Designing a minibinder against kinesin light chain

A phenylalanine is the lone aromatic residue in a mostly helical patch of aliphatic, polar and charged side chains on the target, kinesin light chain from Crepidotus variabilis. The sequence used may cover just one domain of the protein.

Target: MNKDGEAERLLLQVIEGSKSALGDEDVDTLDAAEVLASFYISKERWDEAEPLLSQSIESRKKTNRQGPSHPATLRSMEILANLYMGMARWEEAATVLEEIVTKRDALTQLGPDHPHTFRSIDLLSQVYRKLERWGEMDGLRRRMLRARTRN

Starting binder, 79 residues: PRDSEEDAREELFELYIEALEILLELAEDEDDISPIAWDIIVDALNVLFSFVDDDKGDDFDDDEIDDLFDFFFDFEDAD

The two are predicted to dock like this:
Amino acid sequence: MNKDGEAERLLLQVIEGSKSALGDEDVDTLDAAEVLASFYISKERWDEAEPLLSQSIESRKKTNRQGPSHPATLRSMEILANLYMGMARWEEAATVLEEIVTKRDALTQLGPDHPHTFRSIDLLSQVYRKLERWGEMDGLRRRMLRARTRN
Amino acid sequence: PRDSEEDAREELFELYIEALEILLELAEDEDDISPIAWDIIVDALNVLFSFVDDDKGDDFDDDEIDDLFDFFFDFEDAD
Repeated sequence: MNKDGEAERLLLQVIEGSKSALGDEDVDTLDAAEVLASFYISKERWDEAEPLLSQSIESRKKTNRQGPSHPATLRSMEILANLYMGMARWEEAATVLEEIVTKRDALTQLGPDHPHTFRSIDLLSQVYRKLERWGEMDGLRRRMLRARTRN
Repeated sequence: PRDSEEDAREELFELYIEALEILLELAEDEDDISPIAWDIIVDALNVLFSFVDDDKGDDFDDDEIDDLFDFFFDFEDAD
């Protein structure tokens, strides 16, 4: 039995069962969809990963439990940014990562010095390098260096 | 007595755990490890077990992941 195919089949069963029994916006549905999308990203199955992530992010943005700035929503968007980076869709990755950094900066429980915010900045810096947006890349690198000398 | 939503979560939980187990095996064996894939697997496990340290920014290491799966499957396994 091919383990790749078994994992895919089981995750599809969970997603469909969870949608039917719990709803499209249930955390268990969204979590399973994102695990499957990550699996597809690891196998370079871009066309299968993108709709799962887009649907999950839209659902998290609409739910009253989470919303557009919730840490779980921003984590889902980071996975989408990695999808775009894997596909060399650098402008789309930049757009997503810019939103993530802005919102993580503003969150009280995260803020500009949080490790998750630094992870986003590091990714965005890499994307700016690919886009040859040197000034913006340098700005992010100076920001990371300043934060490290502070603590 | 449980409601039907709780019963549905229980029934789907088994399938989800089995899928995560297979994904962890693939991540360990097929050089399919990326920081994002590990983050997703770790986050999925944290939802299931409520063991997340939110201040910890690092991926779980192989021993931590093995411990979580051993703990979970010991609950389901009568061995």

All structures and binding outcomes here are computed, and none is measured in an experiment. Each trial makes one or more swaps in the reference, the best design so far. The first reference is the starting binder, which cannot be placed reliably on the target.

Trial 1. L26I in binder helix 1 and D43F in helix 2 make predicted binding stronger. The binder now takes a defined position, with Ile26 against target Lys3 and Phe43 against target Val35. Trading a carboxylate for an aromatic ring plausibly suits that nonpolar valine, though the effects of the two swaps cannot be separated. Both enter the reference.

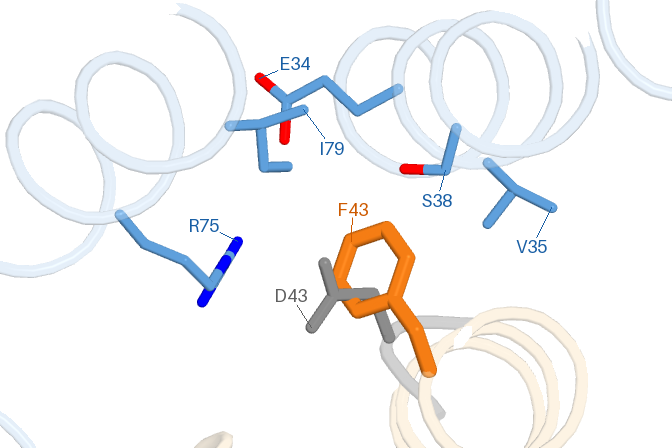
D43F, with the old binder laid onto the new pose, the old side chain gray, the new one orange, and target Glu34, Val35, Ser38, Arg75 and Ile79 blue. Only one of the repeated predictions is pictured each time, with dashes for its possible hydrogen bonds; the text goes by what most predictions agree on, which may be fewer bonds.

Trial 2. D31E, in the binder's loop, leaves predicted binding about the same. Neither aspartate nor glutamate keeps up a contact with the target, so the extra methylene seems to have nothing to act on. The reference stands.

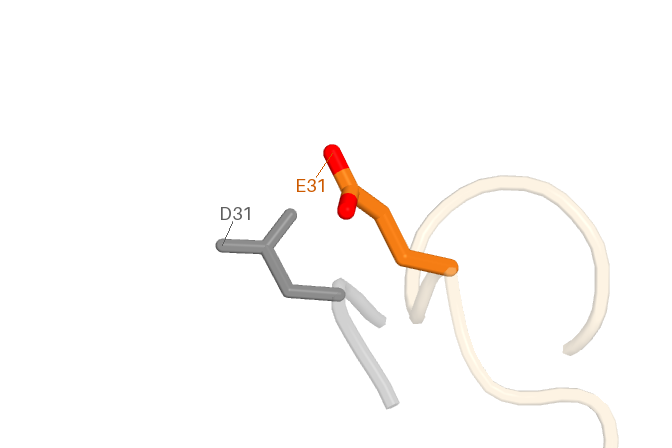
D31E, with the old binder overlaid on the new pose and no target residue near enough to draw.

Trial 3. With Y16I and L23F in helix 1, predicted binding is much weaker. In the reference, Tyr16 lies against target Val14 and Ala32, and Leu23 against target Ala7 and Phe39. The variant has no reliable placement. A gap at position 16 or crowding at 23 could be responsible, and neither swap is kept.

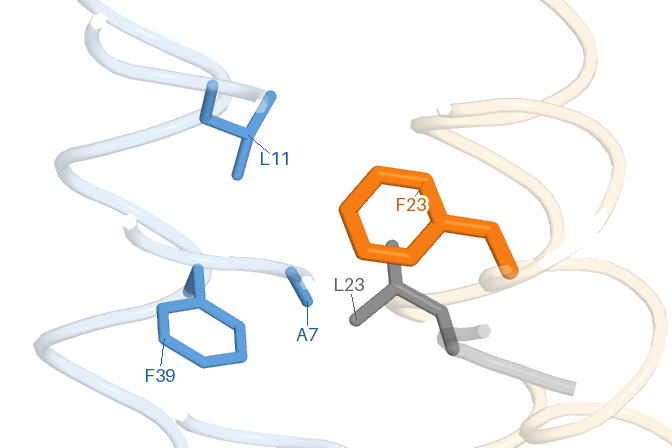
L23F beside target Ala7, Leu11 and Phe39.

Trial 4. L12H, I22L and I36V together weaken predicted binding. On helix 1, Leu12 normally covers target Val14, Gly17 and Ser18, while Ile22 meets target Lys3, Glu6, Ala7 and Leu10. On helix 2, Ile36 rests on target Ser42. The variant's position is uncertain. The polar histidine is the largest chemical change, but all three swaps alter contact residues, and all are dropped.

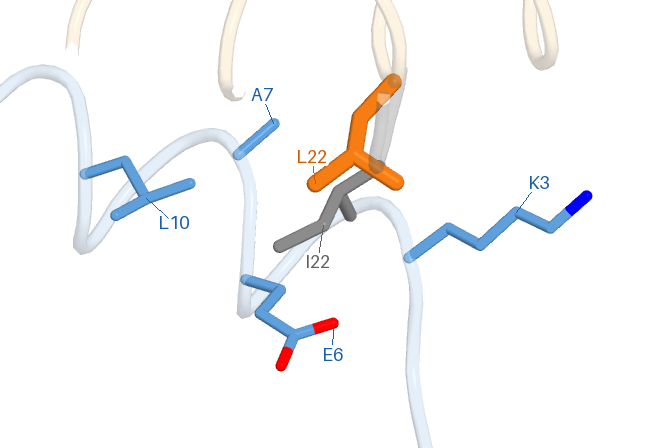
I22L with target Lys3, Glu6, Ala7 and Leu10.

Trial 5. Pairing L23F with I40L gives weaker predicted binding, and the binder no longer settles into a clear position. Ile40, on helix 2, has no lasting target contact in the reference, whereas Leu23 sits against target Ala7 and Phe39. Together with trial 3, this suggests that a rigid ring fits poorly at 23, although L23F is not tested alone. The reference is retained.

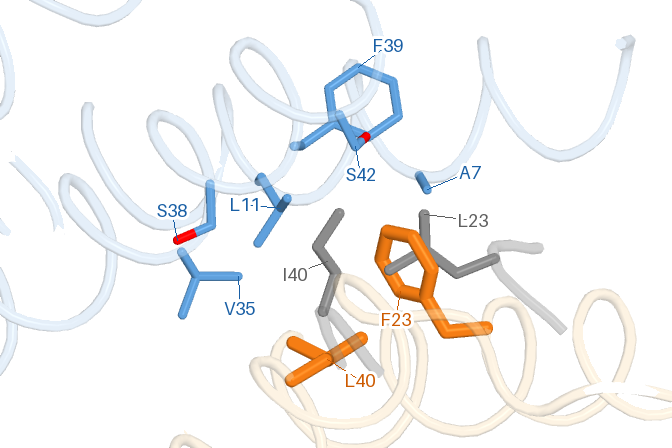
L23F and I40L with target Ala7, Leu11, Val35, Ser38, Phe39 and Ser42.

Trial 6. L12H and I22H make predicted binding much weaker. Polar rings replace the aliphatic side chains that hold helix 1 against target Val14 and Gly17 at one end and target Ala7 and Leu10 toward the other. No dependable complex emerges, probably because histidine matches one or both surfaces poorly. Both swaps are discarded.

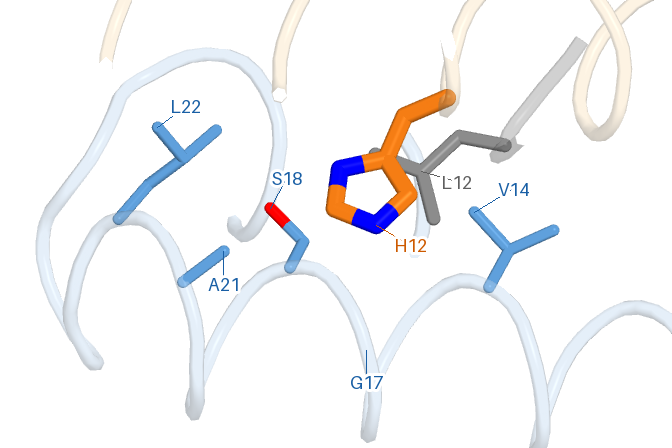
L12H among target Val14, Gly17, Ser18, Ala21 and Leu22.

Trial 7. After E25D in helix 1, predicted binding is essentially unchanged. Glu25 forms a salt bridge with target Lys3, which the shorter aspartate only grazes. Elsewhere, binder Ile36 gains contact with target Ile41, and binder Phe43 with target Arg75, perhaps offsetting the loss. The reference keeps Glu25.

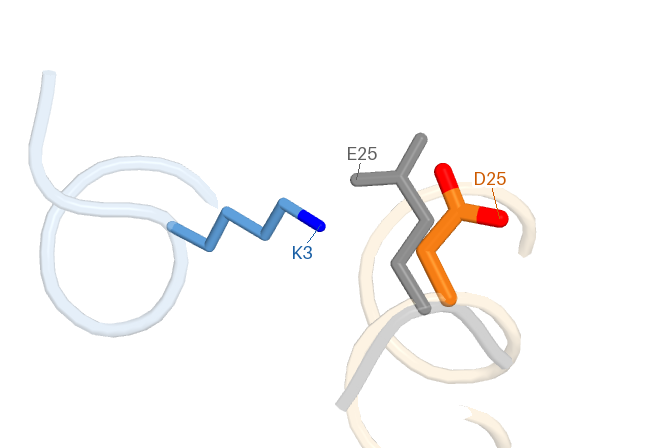
E25D near target Lys3, with the old binder superimposed on the new pose.

Trial 8. R9S and E25N, both in helix 1, yield much weaker predicted binding. In the reference, Arg9 leans on target Leu22 and pairs with target Asp28, while Glu25 pairs with target Lys3. Short neutral side chains cannot form these salt bridges, and the binder's placement becomes unreliable. Since trial 7 tolerates losing the bridge at 25, Arg9 may matter more, though that trial preserves the negative charge. Neither swap is adopted.

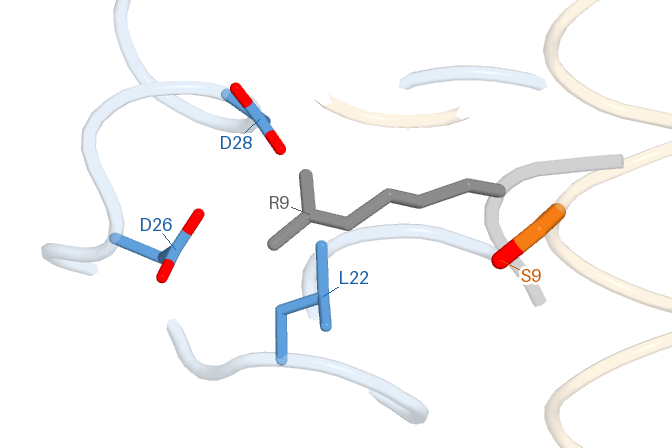
R9S with target Leu22, Asp26 and Asp28.

Trial 9. S34N in the loop and N46E in helix 2 strengthen predicted binding. Binder position 34 has no persistent contact before or after, and Glu46 just reaches target Arg75, which Asn46 does not engage. Binder Asp39 gains a salt bridge with target Arg119 and binder Phe43 settles against Arg75, while binder Tyr16 leaves target Val14. The added negative charge may draw helix 2 toward these arginines. Both swaps carry forward.

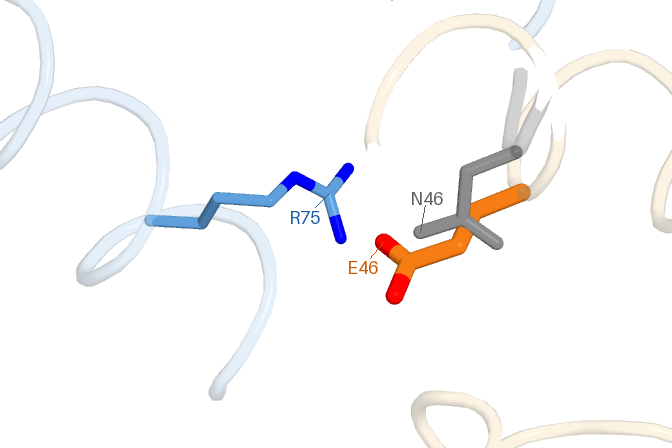
N46E and target Arg75.

Trial 10. Combining L15K and L23M in helix 1 makes predicted binding weaker. Leu15 skims target Leu10, Gln13 and Val14, whereas Lys15 lies against Gln13. Met23 keeps the leucine's contact with target Phe39 but not with target Ala7, and binder Ile26 picks up target Asp4. These modest shifts do not clearly explain the result. The reference stays as it is.

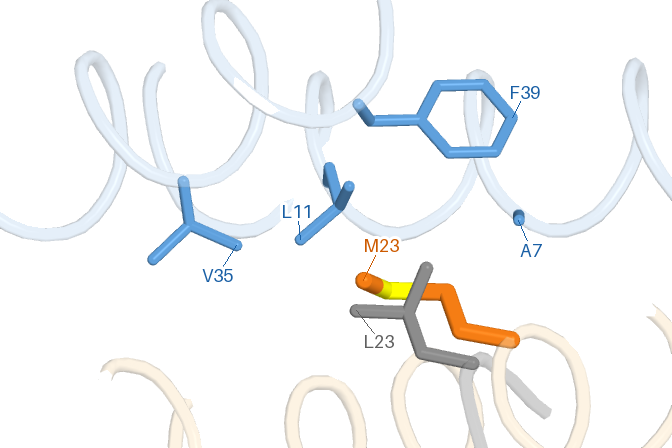
L23M with target Ala7, Leu11, Val35 and Phe39.

Trial 11. With I36N, A37L and I40A in helix 2, predicted binding is stronger. Asn36 retains the isoleucine's contacts with target Ile41 and Ser42, and Ala40 meets target Ser38, as Ile40 now does in the reference. Leu37 brushes target Phe39 and Ser42, where alanine makes no regular contact. Binder Tyr16 gains packing against target Val14 and Ala32, and binder Asn34 against Ser42, while binder Arg9 loses a salt bridge to target Asp26. Redistributing bulk may seat the helix better. All three swaps join the reference.

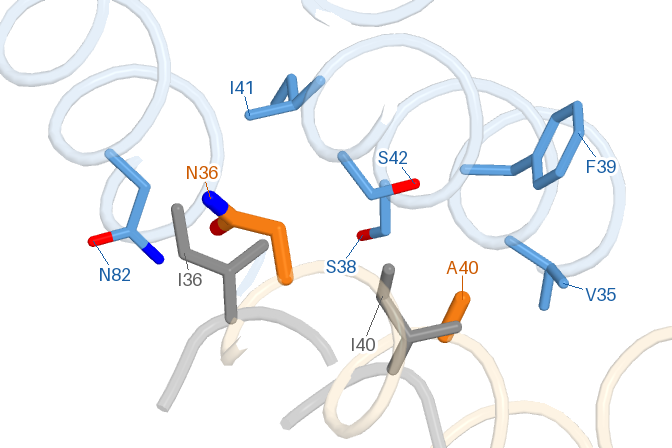
I36N and I40A with target Val35, Ser38, Phe39, Ile41, Ser42 and Asn82.

Trial 12. E5N in helix 1 and F51N in helix 2 make no appreciable difference to predicted binding. Glu5 touches target Leu22 and Phe51 touches target Asp28, but neither asparagine holds a contact. Binder Tyr16 gains target Leu11 and Val35, while binder Leu15, Phe43 and Ala44 lose some packing. The two swapped positions appear dispensable, and the reference is unchanged.

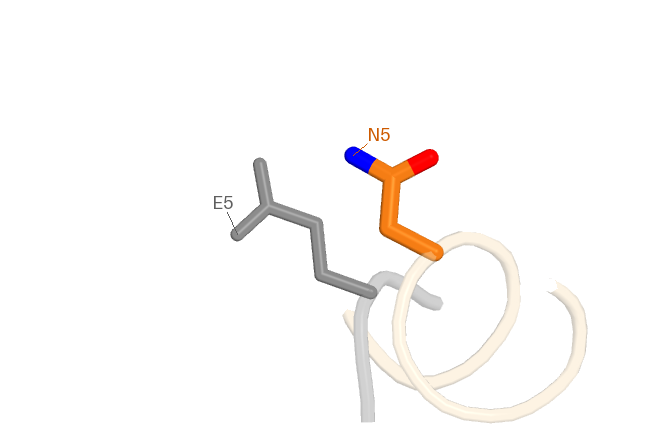
E5N, with the old binder laid onto the new pose and no target residue within drawing range.

Trial 13. A8I in helix 1 and L37N in helix 2 lead to weaker predicted binding. Ile8 meets target Ala21 more fully than alanine does, while Asn37 trades the leucine's light touch on target Phe39 for one on target Lys43. Binder Asn34 loses target Ser42, and binder Asn36 loses target Ile41. Target Asp26 regains its bridge with binder Arg9 but also comes near the like-charged binder Glu5. Looser packing or repulsion could account for the outcome. The swaps are set aside.

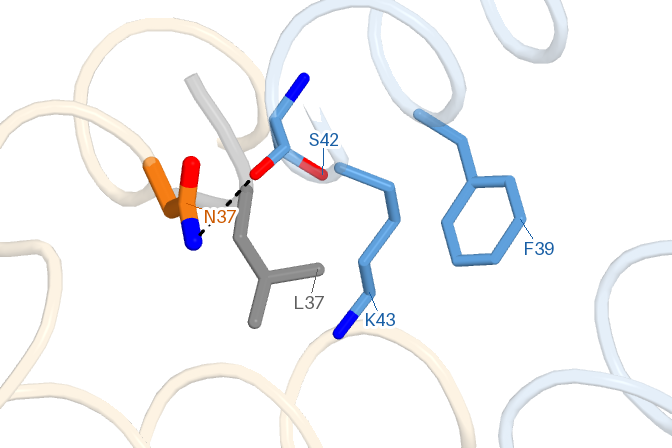
L37N near target Phe39, Ser42 and Lys43.

Trial 14. Y16E, A19W and F43Y leave predicted binding weaker. Glu16 still touches target Val14 but gives up the tyrosine's packing and backbone hydrogen bond with target Ala32. Trp19 extends beyond the alanine's partners, target Leu10 and Leu11, to target Ala7, Val35 and Phe39, and hydrogen-bonds to the Ala7 backbone. Tyr43 hydrogen-bonds to target Glu34 and reaches target Ile79, but leaves target Asp31 and Arg75. The cost of a charge in nonpolar surroundings, or of accommodating tryptophan, may outweigh the new contacts. None of the swaps is kept.

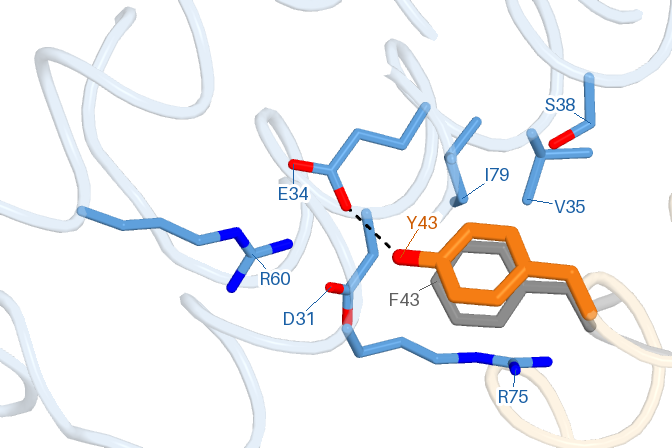
F43Y among target Asp31, Glu34, Val35, Arg75 and Ile79.

Trial 15. L23M on its own makes predicted binding stronger. Like leucine, methionine rests on target Phe39, but now binder Ile26 and Leu37 close around that ring too. Binder Leu37 also gains target Ser42 as binder Asn34 loses its packing there. A flexible, unbranched chain may let its neighbours approach more closely. This casts suspicion on L15K in trial 10, although the reference has changed since then. Met23 is adopted.

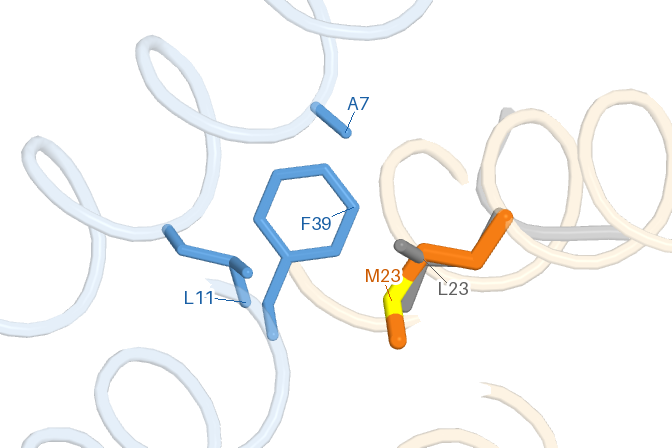
L23M beside target Ala7, Leu11 and Phe39.

Trial 16. Y16L in helix 1 and A44T in helix 2 produce stronger predicted binding. Leu16 forgoes the tyrosine's hydrogen bond to the backbone of target Ala32 and only skims target Leu11, Val14 and Val35. Thr44 sits against Val35, which alanine hardly reaches, and binder Val47 joins it. A smaller residue at 16 and a larger one at 44 may together let helix 2 cover this valine better. Both swaps enter the reference.

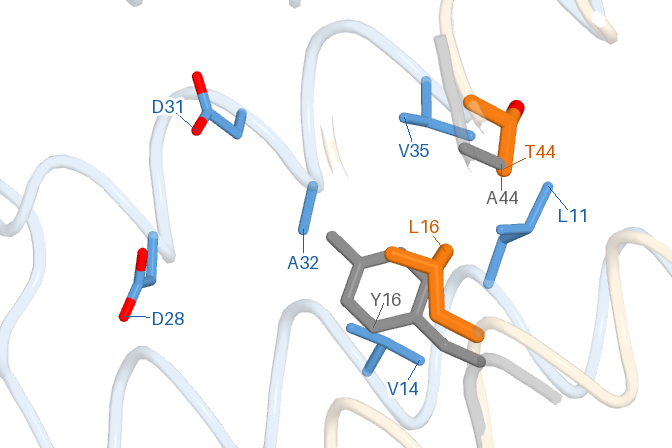
Y16L and A44T with target Leu11, Val14, Asp28, Asp31, Ala32 and Val35.

Trial 17. With L15K, I22V and E25D in helix 1, predicted binding stays about level. Lys15 keeps target Val14 but not Gln13, and Val22 preserves the isoleucine's contacts with target Lys3, Glu6 and Ala7. Asp25 touches Lys3 without the glutamate's salt bridge, and binder Leu12 slips off target Gly17. The helix seems to tolerate these small losses, but the swaps are not carried forward.

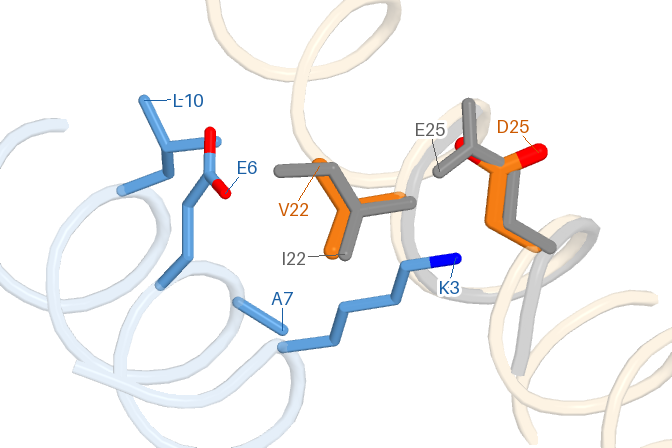
I22V and E25D with target Lys3, Glu6, Ala7 and Leu10.

The best design overall is the reference from trial 16, carrying Y16L, L23M, L26I, S34N, I36N, A37L, I40A, D43F, A44T and N46E. Its predicted binding is much stronger than that of the start, and its interface is modelled with confidence.

Final binder: PRDSEEDAREELFELLIEALEIMLEIAEDEDDINPNLWDAIVFTLEVLFSFVDDDKGDDFDDDEIDDLFDFFFDFEDAD

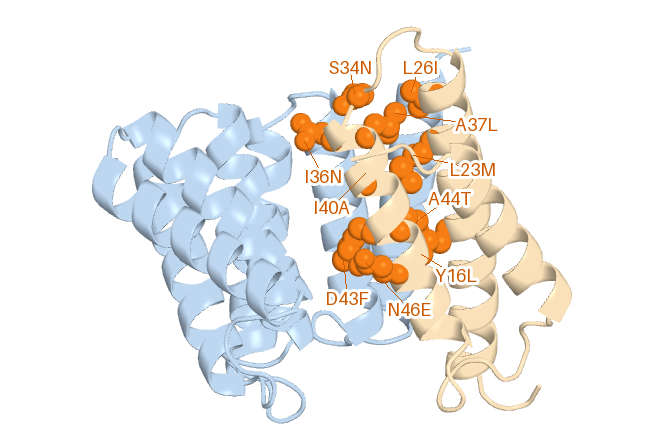
The whole final complex, with the target pale blue, the binder pale orange and side chains that differ from the start as orange spheres.

The predictions favor two binder helices that cover the target's nonpolar surface, with complementary charges around the edge. On helix 1, Leu12, Ala19 and Ile22 follow the target helix bearing Ala7, Leu10, Leu11 and Val14. Flexible Met23, the only swap shown to help by itself, joins binder Ile26 on target Phe39. On helix 2, aromatic Phe43 and the compact Thr44 and Val47 surround target Val35, with an uncharged leucine nearby at binder position 16. Binder Asn36, Leu37 and the small Ala40 are favored as a set along target Ser38, Ile41 and Ser42.

At the edge, the modelled complex pairs binder Arg9 with target Asp26 and Asp28, binder Glu25 and Asp29 with target Lys3, binder Glu30 with target Lys43, and binder Glu46 with target Arg75. Binder positions 5, 31 and 51 appear forgiving, and valine at 22 and aspartate at 25 are tolerated.

The predictions disfavor designs with histidine at binder positions 12 and 22, phenylalanine at 23, or neutral residues at both 9 and 25. They also disfavor Ile8 with Asn37, and Glu16 with Trp19 and Tyr43. Each of these warnings comes from combined swaps, so none condemns a single residue. Overall, a close fit around target Val35 and Phe39 appears to count for more in predicted binding than extra bulk or extra hydrogen bonds.